# Substitutions in a minibinder directed at a Deinococcus YbjN domain

The surface covered by the binder was mainly a face of β-strands, edged by loops and a short stretch of helix, on which tyrosines lay among charged and small polar side chains. It belonged to a YbjN domain-containing protein from Deinococcus, and the 66-residue minibinder met it with two helices and a short tail.

Target sequence: MNKTLWPALTLLTLSPALAATGEVLDATPATLVQVLRSAGYQPTLKPGDAKTSPSIQVGSGEDTVWLYFSGCKAGVCTRVTASNGFEVGQDSAELGPMLAKWNADWYTQAYLDKDGAYLDGTYLLQGGYTRANFVAWFKTYLNELAEFENTLP

Starting binder sequence: MLTKEELEAKMEAMEAGKARDLQGAFAEFERTGDADAYLRRLREIRGEYAPERILYERLYRQNFVN

The predicted pose of the binder on its target:
Amino acid sequence: MNKTLWPALTLLTLSPALAATGEVLDATPATLVQVLRSAGYQPTLKPGDAKTSPSIQVGSGEDTVWLYFSGCKAGVCTRVTASNGFEVGQDSAELGPMLAKWNADWYTQAYLDKDGAYLDGTYLLQGGYTRANFVAWFKTYLNELAEFENTLP
Amino acid sequence: MLTKEELEAKMEAMEAGKARDLQGAFAEFERTGDADAYLRRLREIRGEYAPERILYERLYRQNFVN
């Protein structure tokens, strides 16, 4: 077998970087914080307590995006939800049909709560997750969040 | 009043139900090749589960997230 013929062909037919991109991470707040930080975001972990689940603040000020965990047992969680709201004013009674259309057409879920319109997206962490898949989902959530804000009166 | 665990169980059951319906929609698309019917079915499924998801996420956020 000629050694010189196989190295070039093997490199062209096998792309180890693409095949190895699927490392499964533990479904914990700590790994998600590290993933967000490595993707260029500024996460701050708020640990939970006996009554409340852990949450992550991403960014600061008016551009803050919140994530909260659910289904946590011994620090391993089954879900994470992005949930963010915008103040809405005197036109809130007219929002119902628009929110219903949003909920039929988009992956996120929109609703009124108190004096705000909220947009929620949920990512399932059961069994672990990959860095690339979560970051792609989070970017999709941020894109829908921006579109949702532009839809509000 | 639901406990955190009871509410989490309802959320998980809802997610499983939605996943089964989405899988069914895709299986039907594989059988028929009808992309327009598939997209309509996806929108129906999302709309069907939205009220339940909204209820559970609001309750969870209000009671179990700081």
């Amino acid at each position: 077998m000629n050694k010189t013929l196989w190295p070039a062909l093997t490199l062209l037919t096998l792309s180890p970087a693409l095949a190895a991109t699927g490392e499964v991470l533990d479904a914990t707040p700590a790994t998600l914080v590290q993933v967000l930080r490595s993707a260029g975001y500024q996460p701050t972990l708020k640990p939970g307590d006996a009554k409340t689940s852990p949450s992550i603040q991403v960014g600061s000020g008016e551009d803050t995006v919140w994530l909260y965990f659910s289904g946590c047992k011994a620090g391993v969680c089954t879900r994470v939800t992005a949930s963010n709201g915008f103040e809405v004013g005197q036109d809130s009674a007219e929002l119902g049909p628009m929110l219903a259309k949003w909920n039929a057409d988009w992956y996120t879920q929109a609703y009124l709560d108190k004096d705000g319109a909220y947009l929620d997206g949920t990512y399932l962490l059961q069994g672990g997750y990959t860095r690339a898949n979560f970051v792609a989902w989070f970017k999709t959530y941020l894109n829908e969040l921006a579109e949702f804000e532009n839809t509000l009166p | 009043m639901l406990t955190k665990e009871e509410l989490e169980a309802k959320m998980e059951a809802m997610e499983a139900g939605k996943a089964r319906d989405l899988q069914g929609a895709f299986a039907e698309f594989e059988r028929t090749g009808d992309a327009d019917a598939y997209l309509r079915r996806l929108r129906e499924i999302r709309g069907e589960y939205a009220p339940e998801r909204i209820l559970y996420e609001r309750l969870y956020r209000q009671n179990f997230v700081n």

All structures and changes in binding described here were predicted by computation, and none was measured. Each mutant was made from, and compared with, the best design so far, called the parent sequence.

## 1. Positions 11 and 64

Changing M to G at position 11 and F to M at position 64 was predicted to hurt binding severely. The binder's M11 had rested against target R79, and its F64 had shared a backbone hydrogen bond with target S53. The mutant could not be placed reliably, and neither substitution could be blamed alone.

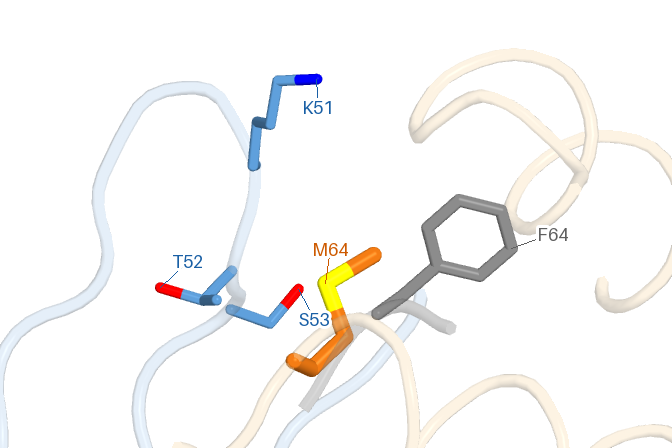
F to M at position 64, with the old side chain gray, the new one orange, and target K51, T52 and S53 blue. Throughout, dashed lines are the polar contacts of just the one model drawn; the description keeps to bonds found in a majority of the models.

## 2. Position 15

Carrying E to K at position 15, the binder was modelled to bind far worse than the parent sequence. This first-helix glutamate had formed a salt bridge with target R79 and touched target L124. No dependable complex emerged, plausibly because lysine turned attraction to the arginine into repulsion.

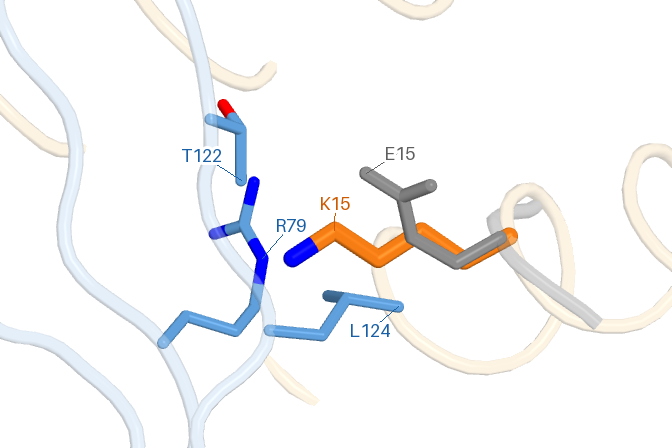
E to K at position 15, overlaid on the parent pose beside target R79, T122 and L124.

## 3. Position 57

With E to Q at position 57, computed affinity declined sharply. From the second helix, the glutamate had hydrogen-bonded to target Y68, T81 and T122 and paired with target R79, while lying near the target's acidic D120. Despite its similar shape, glutamine yielded no trustworthy pose from which to read the cause.

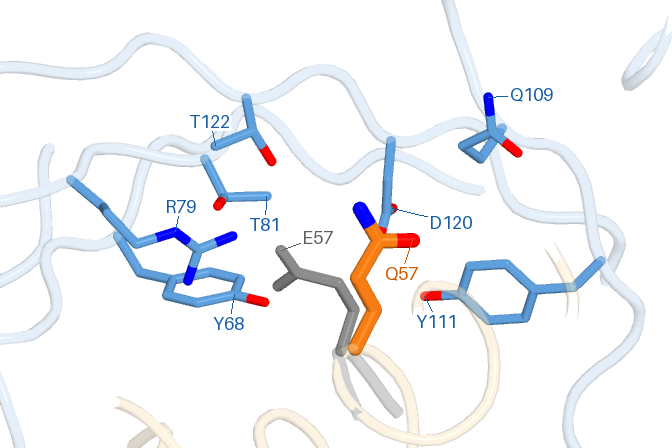
E to Q at position 57, overlaid on the parent pose among target Y68, R79, T81, D120 and T122.

## 4. Positions 54 and 65

The binder with I to S at position 54 and V to L at position 65 was expected to bind much less avidly. The original side chains had lain against target Y111 and Y68, respectively, and the mutant's placement was uncertain. Disturbed nonpolar packing at either tyrosine could have been responsible.

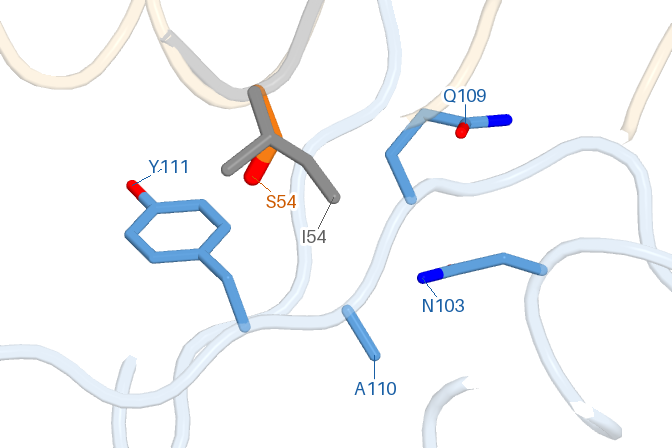
I to S at position 54, overlaid on the parent pose near target N103, Q109 and Y111.

## 5. Position 48

Introducing E to S at position 48 had no appreciable effect on predicted binding. Neither side chain kept a steady hold on the target. Elsewhere, binder E15 and E57 lost their salt bridges to target R79, perhaps offset by binder R53 no longer lying near that like charge. The substitution was not kept.

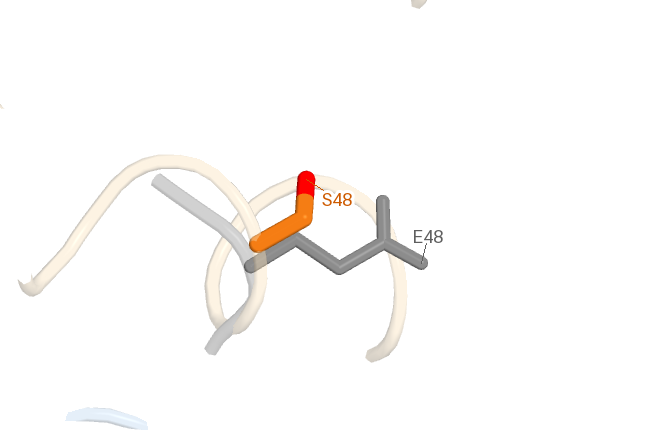
E to S at position 48, with no target residue near enough to draw.

## 6. Position 43

The change of R to K at position 43 was computed to be neutral for binding. Arginine had only grazed target A104 and D105, whereas lysine formed a salt bridge with the aspartate. Such peripheral ion pairs may add little in competition with water, and the parent sequence stood.

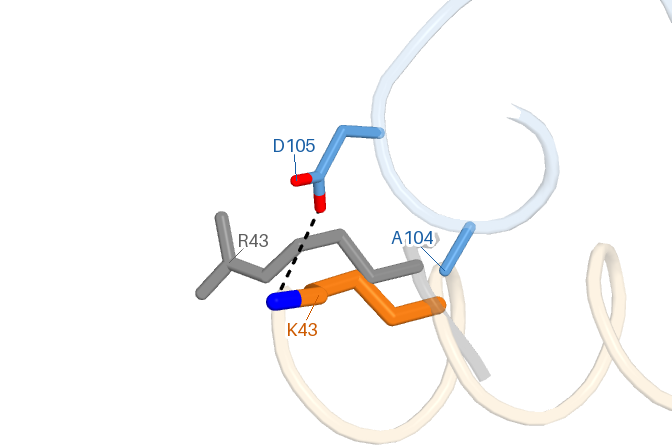
R to K at position 43, beside target A104 and D105.

## 7. Position 57

Carrying E to F at position 57, the binder was predicted to bind like the parent sequence, which was retained. Phenylalanine exchanged the polar side-chain network for packing against target T122 and a backbone hydrogen bond to target Y68, while binder E8 and M11 lost their packing. A negative charge therefore seemed dispensable here.

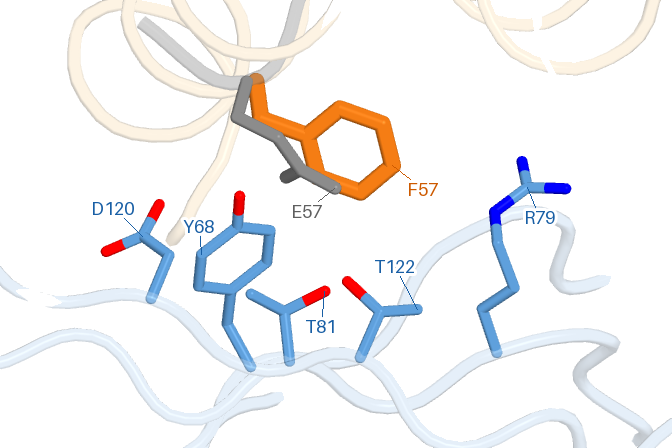
E to F at position 57, among target Y68, R79, T81, D120 and T122.

## 8. Position 53

With R to Q at position 53, computed affinity improved greatly. The arginine had touched target Q109 and hydrogen-bonded to target T122, but sat close to the positive charge of target R79. Glutamine kept the packing against Q109 and added a hydrogen bond to it. Relief of repulsion and this new bond probably both contributed, and the mutant became the parent sequence.

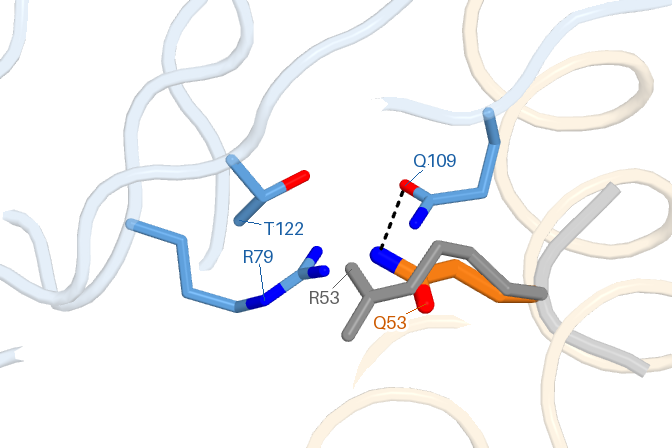
R to Q at position 53, near target R79, Q109 and T122.

## 9. Position 65

The binder with V to G at position 65 was expected to bind far less avidly than the new parent sequence. Valine had set the tail against target Y68, and without it no reliable pose was found. Glycine presumably removed nonpolar contact while making the tail more flexible.

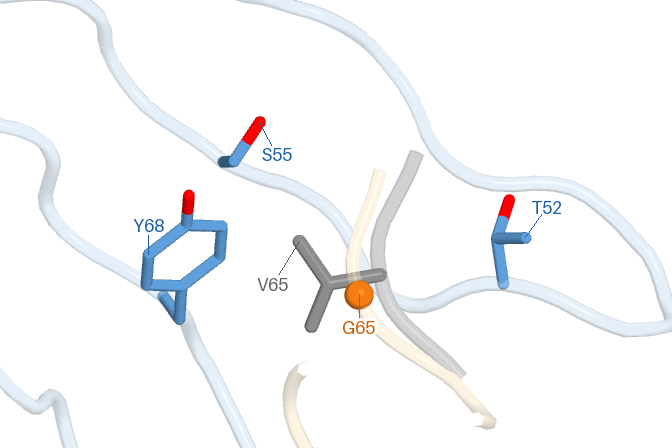
V to G at position 65, near target T52, S55 and Y68.

## 10. Position 46

Introducing R to T at position 46 impaired predicted binding. Arginine had lain against target A104 and hydrogen-bonded to its backbone. Threonine merely brushed target W106, Y107 and Q109, and binder A50 lost contact with target N103. The shorter side chain apparently could not reach the target's helical edge.

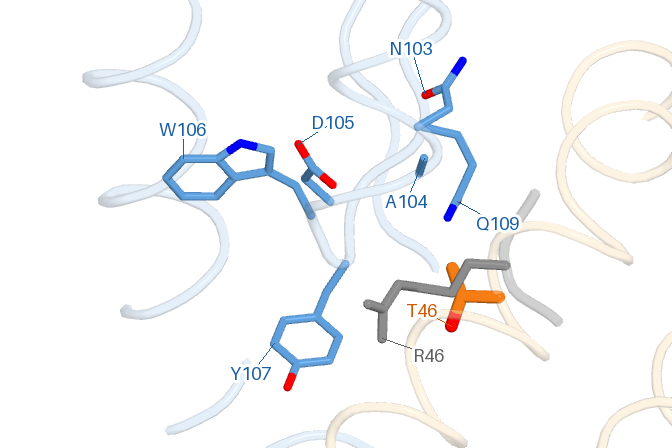
R to T at position 46, near target N103, A104, W106, Y107 and Q109.

## 11. Positions 39 and 62

Changing L to D at position 39 and Q to E at position 62 was predicted to help binding. Position 39 had no lasting target contact before or after. Glutamine at position 62 had scarcely reached target D113, and glutamate put a like charge near it. These contacts did not explain the gain, and both substitutions were carried forward together.

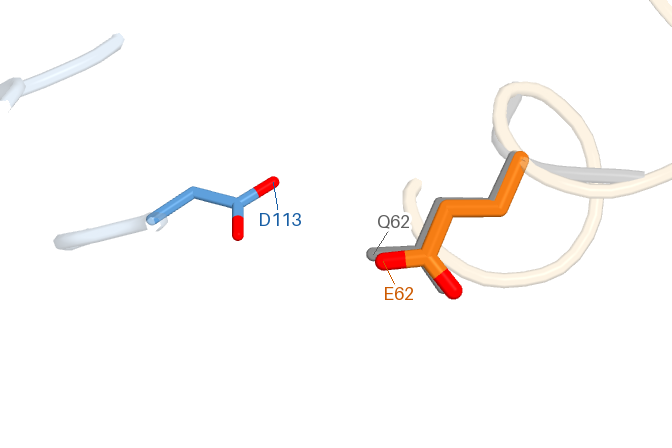
Q to E at position 62, beside target D113.

## 12. Position 12

Carrying E to D at position 12, the binder was modelled to bind like the parent sequence. Glutamate had only skimmed target T78, whereas aspartate formed a salt bridge with target R79. Binder E57 lost its own bridge to that arginine, suggesting an exchange of partners without net benefit. The substitution was set aside.

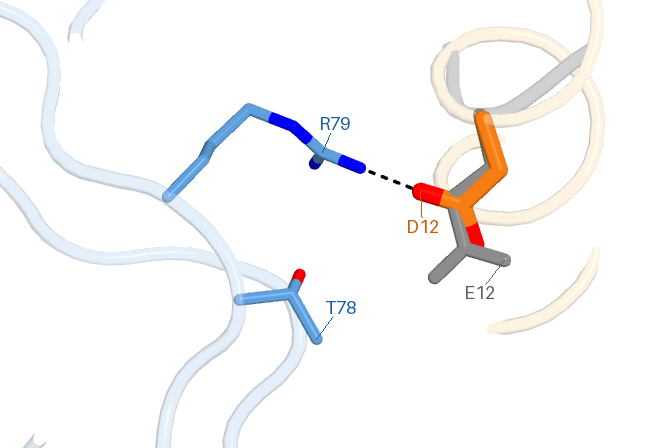
E to D at position 12, beside target T78 and R79.

## 13. Positions 4 and 60

With K to Y at position 4 and Y to T at position 60, computed affinity fell steeply. The new tyrosine replaced glancing loop contacts with hydrogen bonds to the backbone of target G71 and C72. Threonine still touched target Y68 but lost the old tyrosine's hydrogen bond to target S53 and its packing against target S53 and S70. Losing that ring was a plausible cause, although the substitutions were not separated and other contacts shifted too.

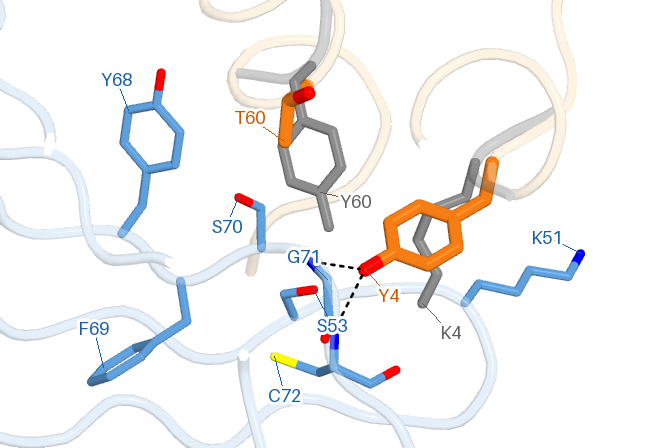
Y to T at position 60 and K to Y at position 4, near target S53, Y68, S70, G71 and C72.

## 14. Position 57

The binder with E to N at position 57 was expected to bind more avidly, and it became the parent sequence. Asparagine gave up the contacts with target Y68, R79, T81 and T122, instead touching and hydrogen-bonding to target D120. A short, neutral hydrogen-bond donor may suit that aspartate. Neutrality alone seemed insufficient, since glutamine had fared far worse and phenylalanine no better than glutamate, albeit in an earlier parent sequence.

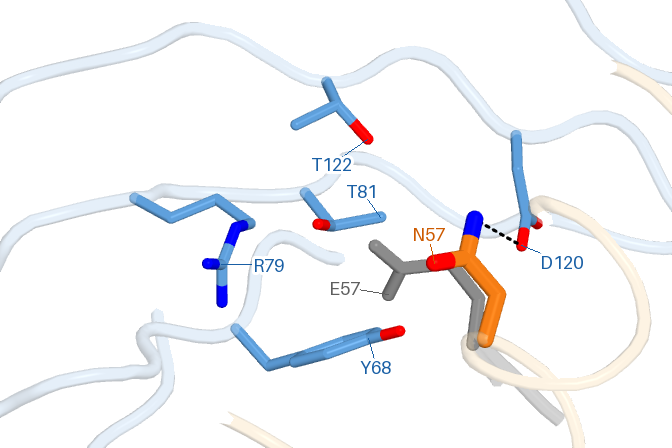
E to N at position 57, among target Y68, R79, T81, D120 and T122.

## 15. Position 64

Introducing F to G at position 64 greatly impaired predicted binding. The backbone hydrogen bond with target S53 gave way to faint contacts along that loop, and binder Y60 also lost its bond to the serine. Phenylalanine may have held the end of the second helix in a shape that flexible glycine could not maintain.

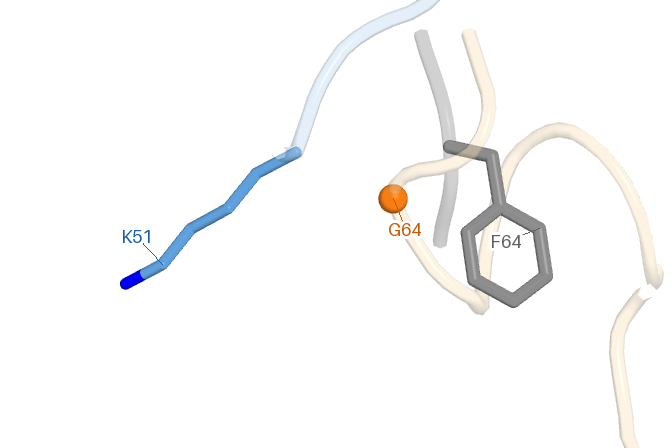
F to G at position 64, near target K51.

## 16. Positions 60 and 65

Changing Y to M at position 60 and V to Q at position 65 was computed to hurt binding. Glutamine preserved valine's contact with target Y68. Methionine lost the tyrosine's contacts with target S53 and Y68 and hardly reached target S70, which pointed to position 60 without isolating it.

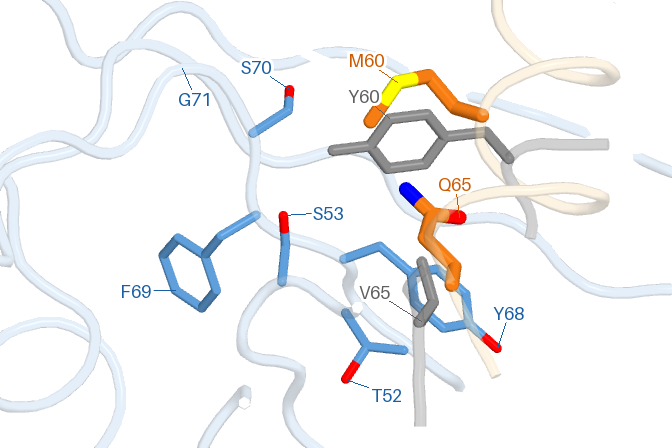
Y to M at position 60 and V to Q at position 65, near target S53, Y68 and S70.

## 17. Positions 8 and 64

Carrying E to Q at position 8 and F to V at position 64, the binder was predicted to bind far worse. Glutamine retained the contacts with target G71 and added a hydrogen bond to target T78. Valine lost the backbone bond to target S53, and binder N57 parted from target D120. Valine's poor fit to helices may have mattered, although it was not tested alone.

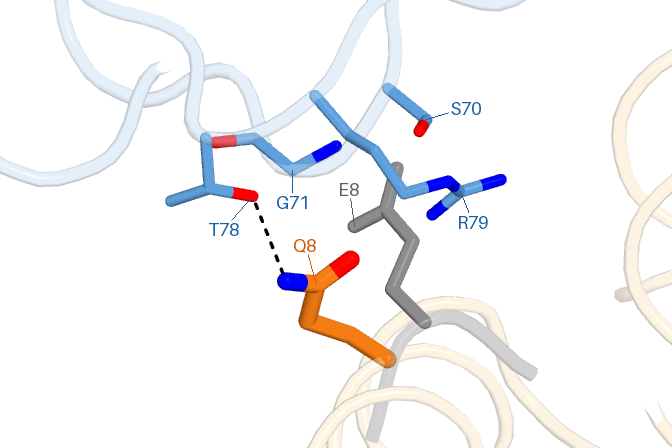
E to Q at position 8, near target S70, G71, T78 and R79.

## The resulting design and the target's preferences

The best design was mutant 14, with far better predicted binding than the start. It combined L to D at position 39, R to Q at position 53, E to N at position 57 and Q to E at position 62.

Final binder sequence: MLTKEELEAKMEAMEAGKARDLQGAFAEFERTGDADAYDRRLREIRGEYAPEQILYNRLYRENFVN

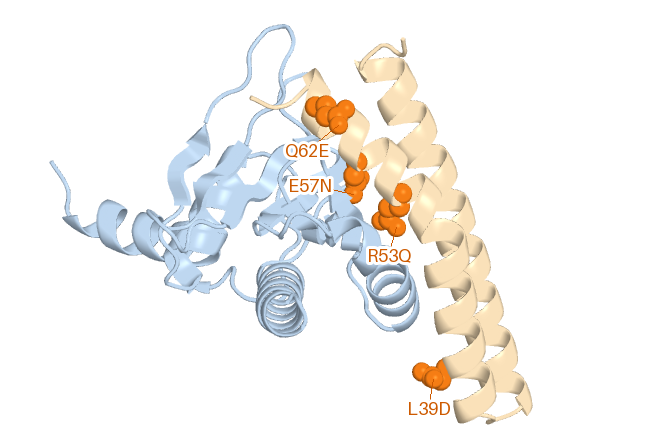
The final complex, with the target pale blue, the binder pale orange, and side chains differing from the start as orange spheres.

At the centre of the interface, the predictions favored neutral amides: binder Q53 against target Q109, and binder N57 against target D120. Around them, they favored an acid at position 15 for target R79 and a long hydrogen-bond donor at position 46 for the backbone of target A104. Binder I54, R58 and R61 covered target Y111, with both arginines bridging to target D113, although none was varied alone. Acids at positions 39 and 62 were supported only as a pair.

Near the binder's C-terminus, the models preferred aromatic residues at positions 60 and 64 and valine at position 65, which together engaged target S53 and Y68. They disfavored positive charge near target R79, glutamine at position 57, a short side chain at position 46, and glycine at position 64 or 65.